Student: This site on a YlxQ family RNA-binding protein from Bacillales mixes greasy side chains, charges and an exposed strand edge. How can one nanobody satisfy all three?
Target: MKKQSNWESILGLAQRAGKIISGEELVVREIRRKKARLVLLAGDASENTKKKITDKAHYYKVPVVFVDNRASLGHAIGKEHRVTAAVLDEGFANKLIAILGQ
Starting nanobody: QVQLVESGGGSVQAGGSLRLSCVASGDLSGYFALGWFRQAPGKEREGVAALLPRVGKTYYADSVKGRFTVSLDNAKNTVYLQMNSLKPEDTALYYCAAAKVLDLGGGIFSNYDYWGQGTQVTVSA

Tutor: Its CDR3 hydrogen-bonds to the strand, while CDR1 and CDR2 meet neighboring helices and a loop. All structures and binding changes here are computed, not measured. Numbering is sequential along each chain, not an antibody scheme. "Position" always means the binder; residues like H58 are the target's unless marked otherwise.

Student: Take G to K at position 30 and I to L at 108. Their backbones bond to H58 and L100 respectively. Should this variant bind worse than the start, our incumbent?

Tutor: Yes, far worse, the model predicts. No credible pose emerges, so contacts cannot explain it.

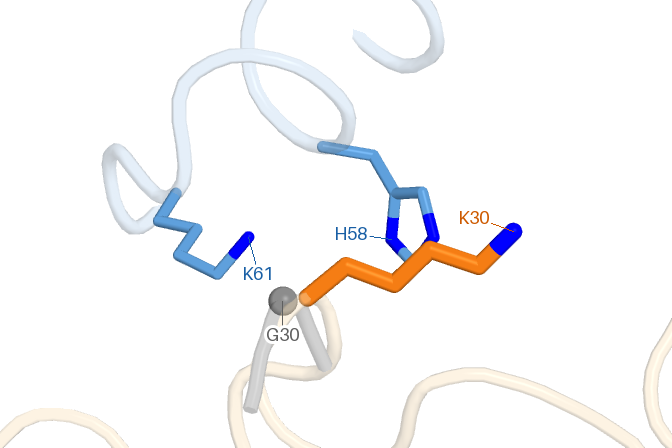
G to K at position 30 on the earlier pose, near H58 and K61; old side chains are gray, new orange, target residues blue. In every panel, a dashed line is a polar contact in that particular model; the description keeps to bonds found in a majority of the models.

Student: Next, D to E at position 103, which rests on F66, and G to H at 107, which grazes L100. A stronger binder?

Tutor: No, much weaker in prediction. Again the pose is too uncertain to interpret.

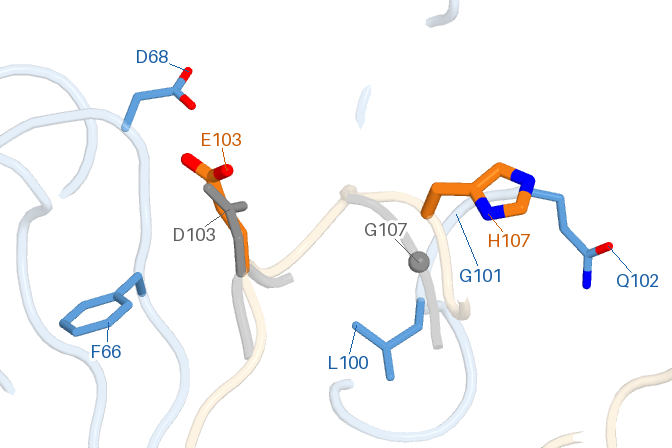
D to E at 103 and G to H at 107, near F66, D68 and L100.

Student: Consider S to E at position 29, which grazes K61, and V to G at 101, which packs against T54, V64, V65 and F66. Tighter or looser?

Tutor: Tighter, as modelled, so this becomes the incumbent. The glutamate forms a salt bridge with K61, while glycine gives up most of valine's packing. Charge pairing, a less crowded CDR3, or both may help.

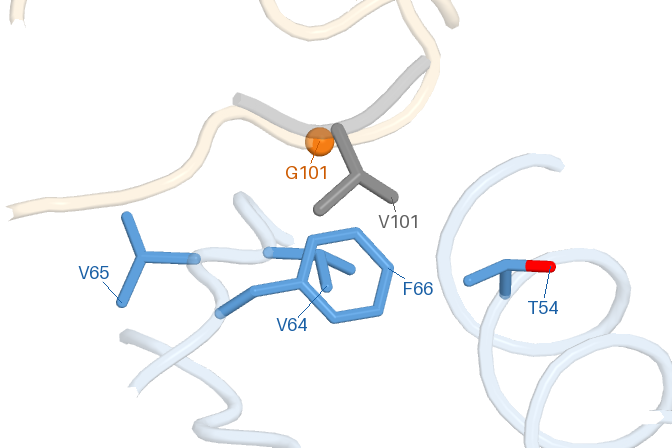
V to G at 101, beside T54, V64, V65 and F66.

Student: Would L to I at position 102 bind worse? The leucine touches L100, and its backbone bonds to V64 and F66.

Tutor: Yes, predicted binding falls sharply. Those contacts survive, but position 108 loses its backbone bond to L100. Isoleucine branches close to the backbone and may strain the loop.

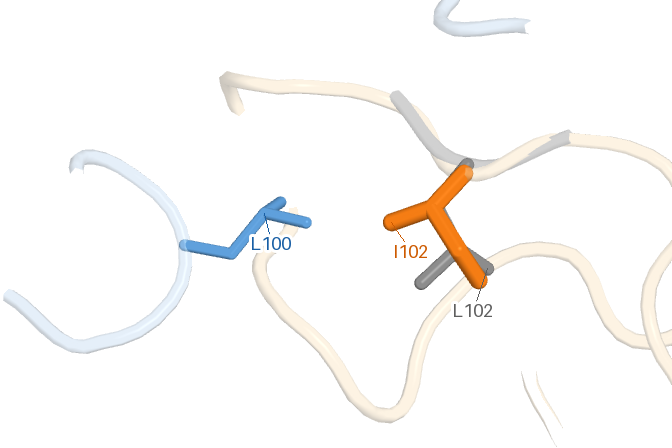
L to I at 102, beside L100.

Student: Are D to Y at position 27 and G to Q at 107 an improvement? The originals brush H58 and K61, and L100, respectively.

Tutor: No, the prediction is far weaker. Tyrosine packs against K61 and glutamine finds no steady partner. Position 29's salt bridge and 108's backbone bond disappear, perhaps explaining the loss.

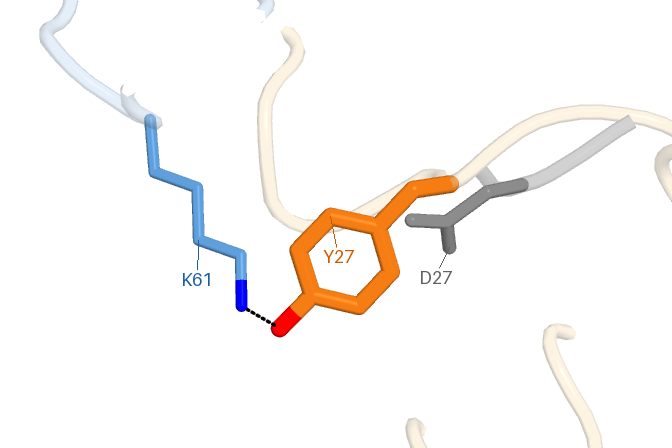
D to Y at 27, beside K61.

Student: Now L to V at position 52, L to Q at 102 and L to I at 104. The first grazes I97, the second holds the strand and L100, and the third packs against W7, V65, I99 and L100. Tighter or looser?

Tutor: Looser, by prediction. Glutamine loses L100 and the V64 bond, and isoleucine trades I99 for V67. Poorer coverage of the hydrophobic patch is a plausible cause.

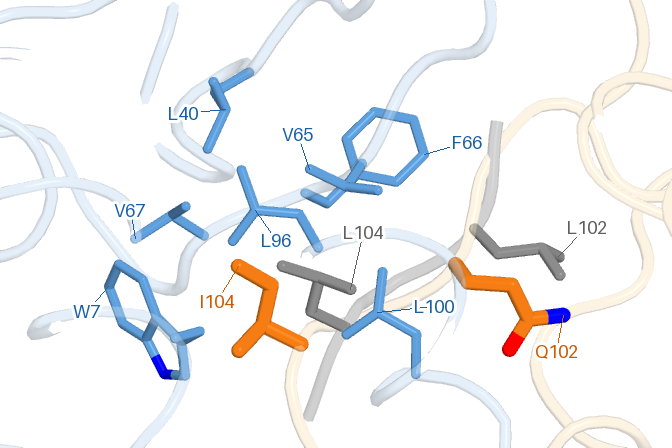
L to I at 104 and L to Q at 102, near W7, V65, F66 and L100.

Student: Should we expect worse from G to L at position 101? Glycine only skims V64 and F66.

Tutor: Yes, much worse in the model. Leucine packs against T54, V64 and F66, but the binder's K100 loses its salt bridge to D55, and CDR1 loses packing. Bulk here probably displaces better contacts.

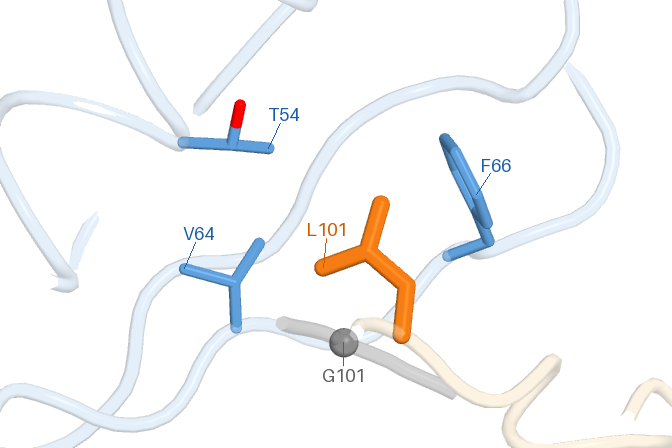
G to L at 101, beside T54, V64 and F66.

Student: Take L to F at positions 52 and 104, with N to V at 111. Position 104 fills the patch by W7; 52 and 111 graze I97 and F66. Stronger?

Tutor: No, far weaker as computed, with no reliable pose to show why.

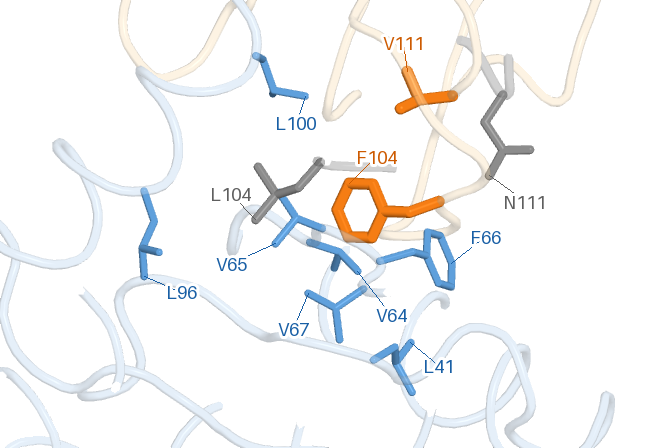
L to F at 104 and N to V at 111 on the earlier pose, near V65, F66 and L100.

Student: How about G to R at position 30, L to I at 102 and D to S at 103? The originals bond to H58, hold the strand, and sit near like-charged D68, respectively. Tighter or looser?

Tutor: Much looser, the model says. Arginine adds H58 contacts and serine removes the repulsion, but the V64 bond and K61 salt bridge go. Isoleucine is a suspect, having hurt alone.

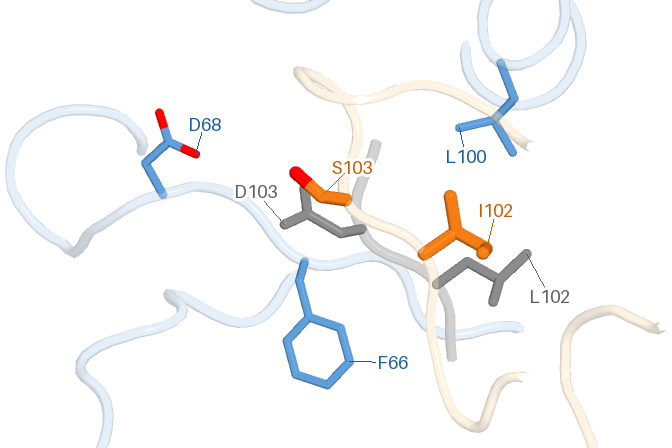
L to I at 102 and D to S at 103, near F66, D68 and L100.

Student: Consider D to N at position 103, near D68; L to Y at 104, by W7; and I to L at 108, bonded to L100. Worse?

Tutor: Yes, predicted to be far worse. Asparagine rests on F66 and tyrosine bonds to L96's backbone, but 108's backbone bond, 102's packing and the K61 salt bridge vanish. The larger ring may unseat the loop, though nothing isolates it.

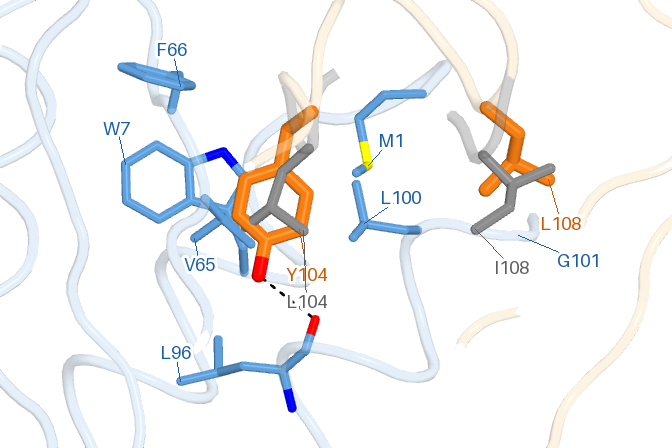
L to Y at 104 and I to L at 108, near W7, L96 and L100.

Student: Is R to F at position 54 stronger? The arginine lies against K61.

Tutor: Yes, stronger in prediction, and our new incumbent. Phenylalanine covers K61, V62 and P63. A neutral ring likely suits their nonpolar surfaces and avoids placing positive charge beside lysine.

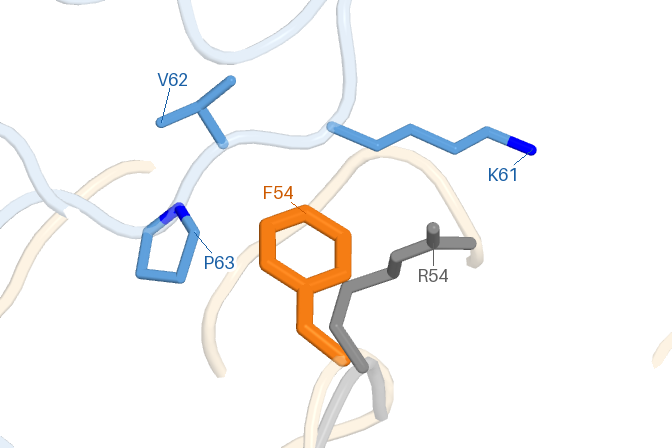
R to F at 54, beside K61, V62 and P63.

Student: Then Y to H at position 31, F to L at 54 and Y to Q at 59. They pack against H58, K61 through P63, and G101 respectively. Tighter or looser?

Tutor: Looser, as modelled. Each keeps its partners, so contacts explain little; smaller side chains may cover them less well.

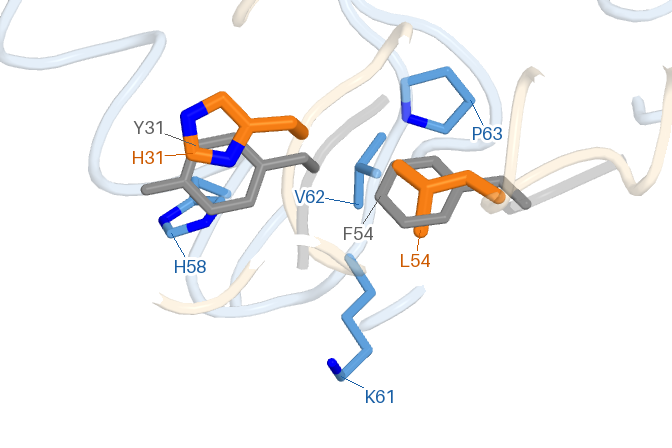
F to L at 54 and Y to H at 31, near H58, K61, V62 and P63.

Student: Does Y to F at position 31, on H58, with L to I at 102, on the strand and L100, bind worse?

Tutor: Yes, a large predicted drop. Both retain their contacts, though the binder's K100 slips off H58. Isoleucine again seems the likelier cause.

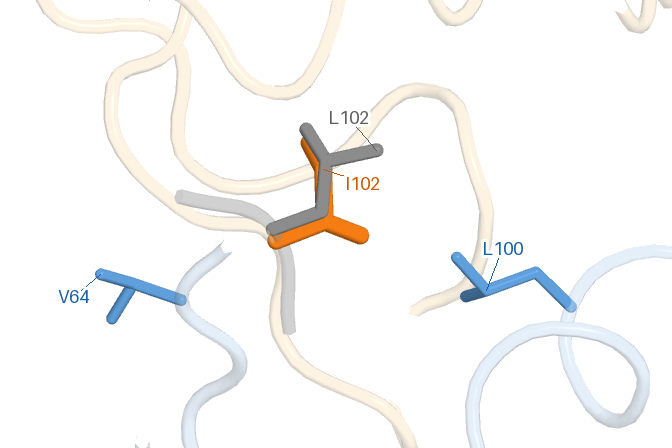
L to I at 102, near V64 and L100.

Student: Take G to R at position 30, Y to F at 31 and F to L at 32. The first two meet H58; the third packs against P63 and L100. Stronger?

Tutor: Yes, predicted stronger, and all three carry forward. Arginine lies along H58 and K61 and bonds to the backbone of the target's Y59. Phenylalanine keeps H58, leucine covers I97 and L100, and position 55 gains N94 and I97. The fit seems better, but the credit cannot be divided.

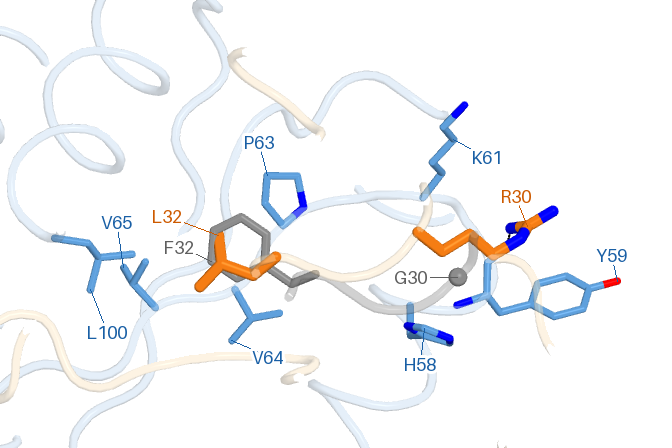
F to L at 32 and G to R at 30, near H58, Y59, K61 and L100.

Student: Next, R to L at position 30, V to L at 55 and D to I at 103. These touch H58 through K61, N94 and I97, and F66, respectively. Tighter or looser?

Tutor: Far looser, by prediction. Position 55 adds A98, but 103 loosens from F66, and leucine at 30 cannot make arginine's hydrogen bond. That polar contact may matter.

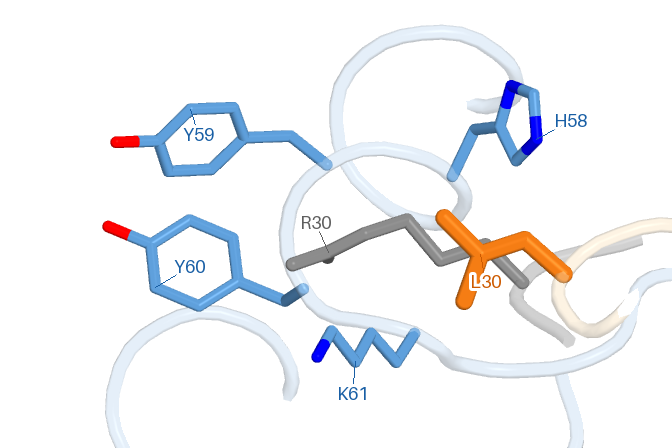
R to L at 30, near H58, Y59 and K61.

Student: Are F to P at position 54, L to T at 104 and I to R at 108 worse? They cover P63, the W7 patch and L100, respectively.

Tutor: Yes, much worse as computed. Proline makes only glancing contact, threonine loses V65 and I99, and arginine moves to G101 and Q102. New hydrogen bonds apparently cannot repay the lost hydrophobic packing.

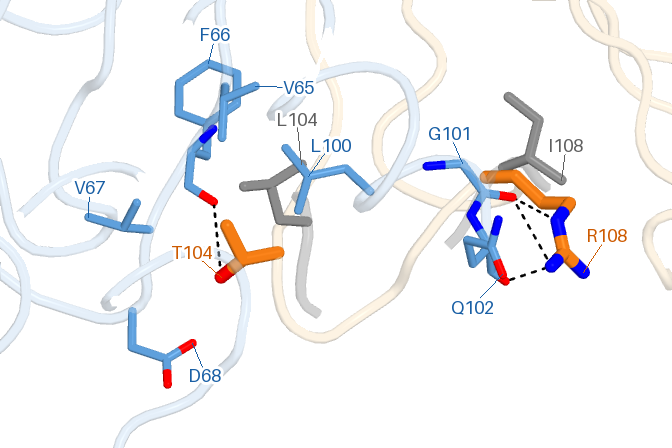
L to T at 104 and I to R at 108, near V65, F66, L100 and Q102.

Student: Consider E to S at position 29, paired with K61, and G to L at 101, skimming V64 and F66. Stronger?

Tutor: No, predicted binding is far weaker. The salt bridge goes, leucine presses against T54, V64 and F66, and CDR1 loses contacts, again suggesting crowding.

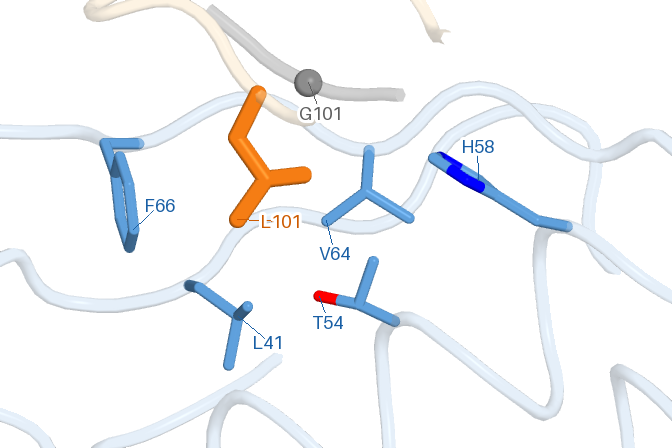
G to L at 101, near T54, H58, V64 and F66.

Student: And E to K at position 29, paired with K61, plus F to S at 31, resting on H58? Tighter or looser?

Tutor: Much looser in the model. Both merely brush H58, and position 32 leaves I97 and L100. Reversing the charge and removing the ring probably unsettle CDR1.

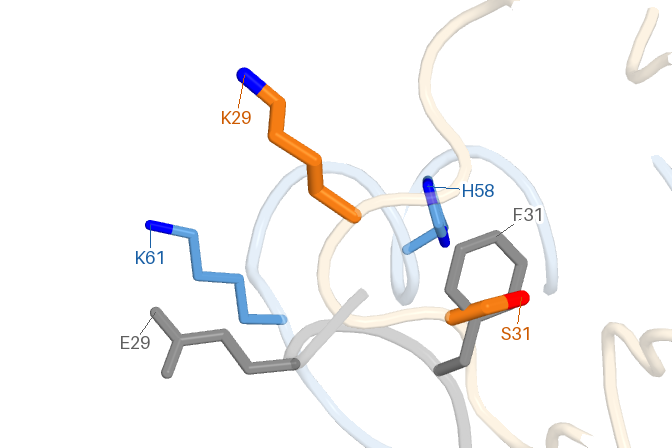
F to S at 31 and E to K at 29, near H58 and K61.

Student: Would L to V at position 32, which packs against I97 and L100, bind worse?

Tutor: Yes, far worse by prediction. Valine shifts to H58, P63 and V64, while position 30 loses its hydrogen bond and 31 its packing. It is probably too short to reach the helix.

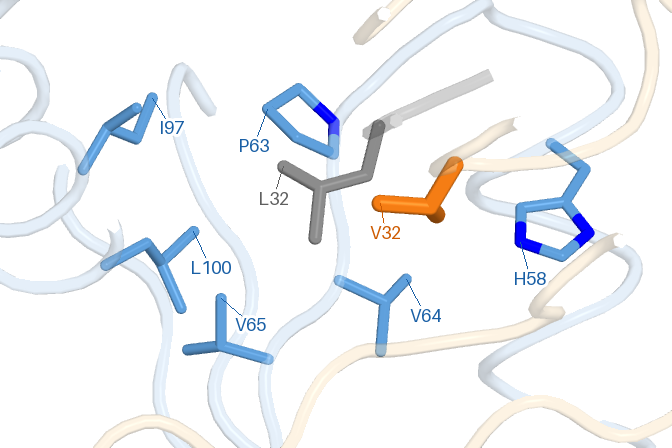
L to V at 32, near H58, P63, V64, I97 and L100.

Student: Which design comes out best?

Tutor: The incumbent with E29, R30, F31, L32, F54 and G101 in the binder. It has a confident modelled interface and is predicted to bind far better than the start.
Final design: QVQLVESGGGSVQAGGSLRLSCVASGDLERFLALGWFRQAPGKEREGVAALLPFVGKTYYADSVKGRFTVSLDNAKNTVYLQMNSLKPEDTALYYCAAAKGLDLGGGIFSNYDYWGQGTQVTVSA

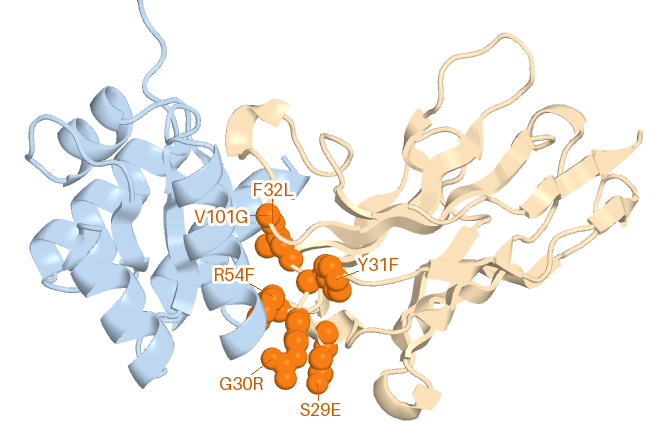
The final complex, target pale blue and binder pale orange, with changed side chains as orange spheres.

Student: So what does this target want?

Tutor: The predictions favor leucines at positions 102 and 104, bonding through their backbones to F66 and covering the patch around L100, with isoleucine at 108. They favor glycine at 101 and keep lysine at 100 paired with D55. Elsewhere they favor an acid at 29 for K61, arginine at 30, rings at 31 and 54, and leucine at 32, though several of these preferences rest on combined substitutions. The clearest things to avoid are isoleucine at 102, leucine's bulk at 101 and valine's short reach at 32.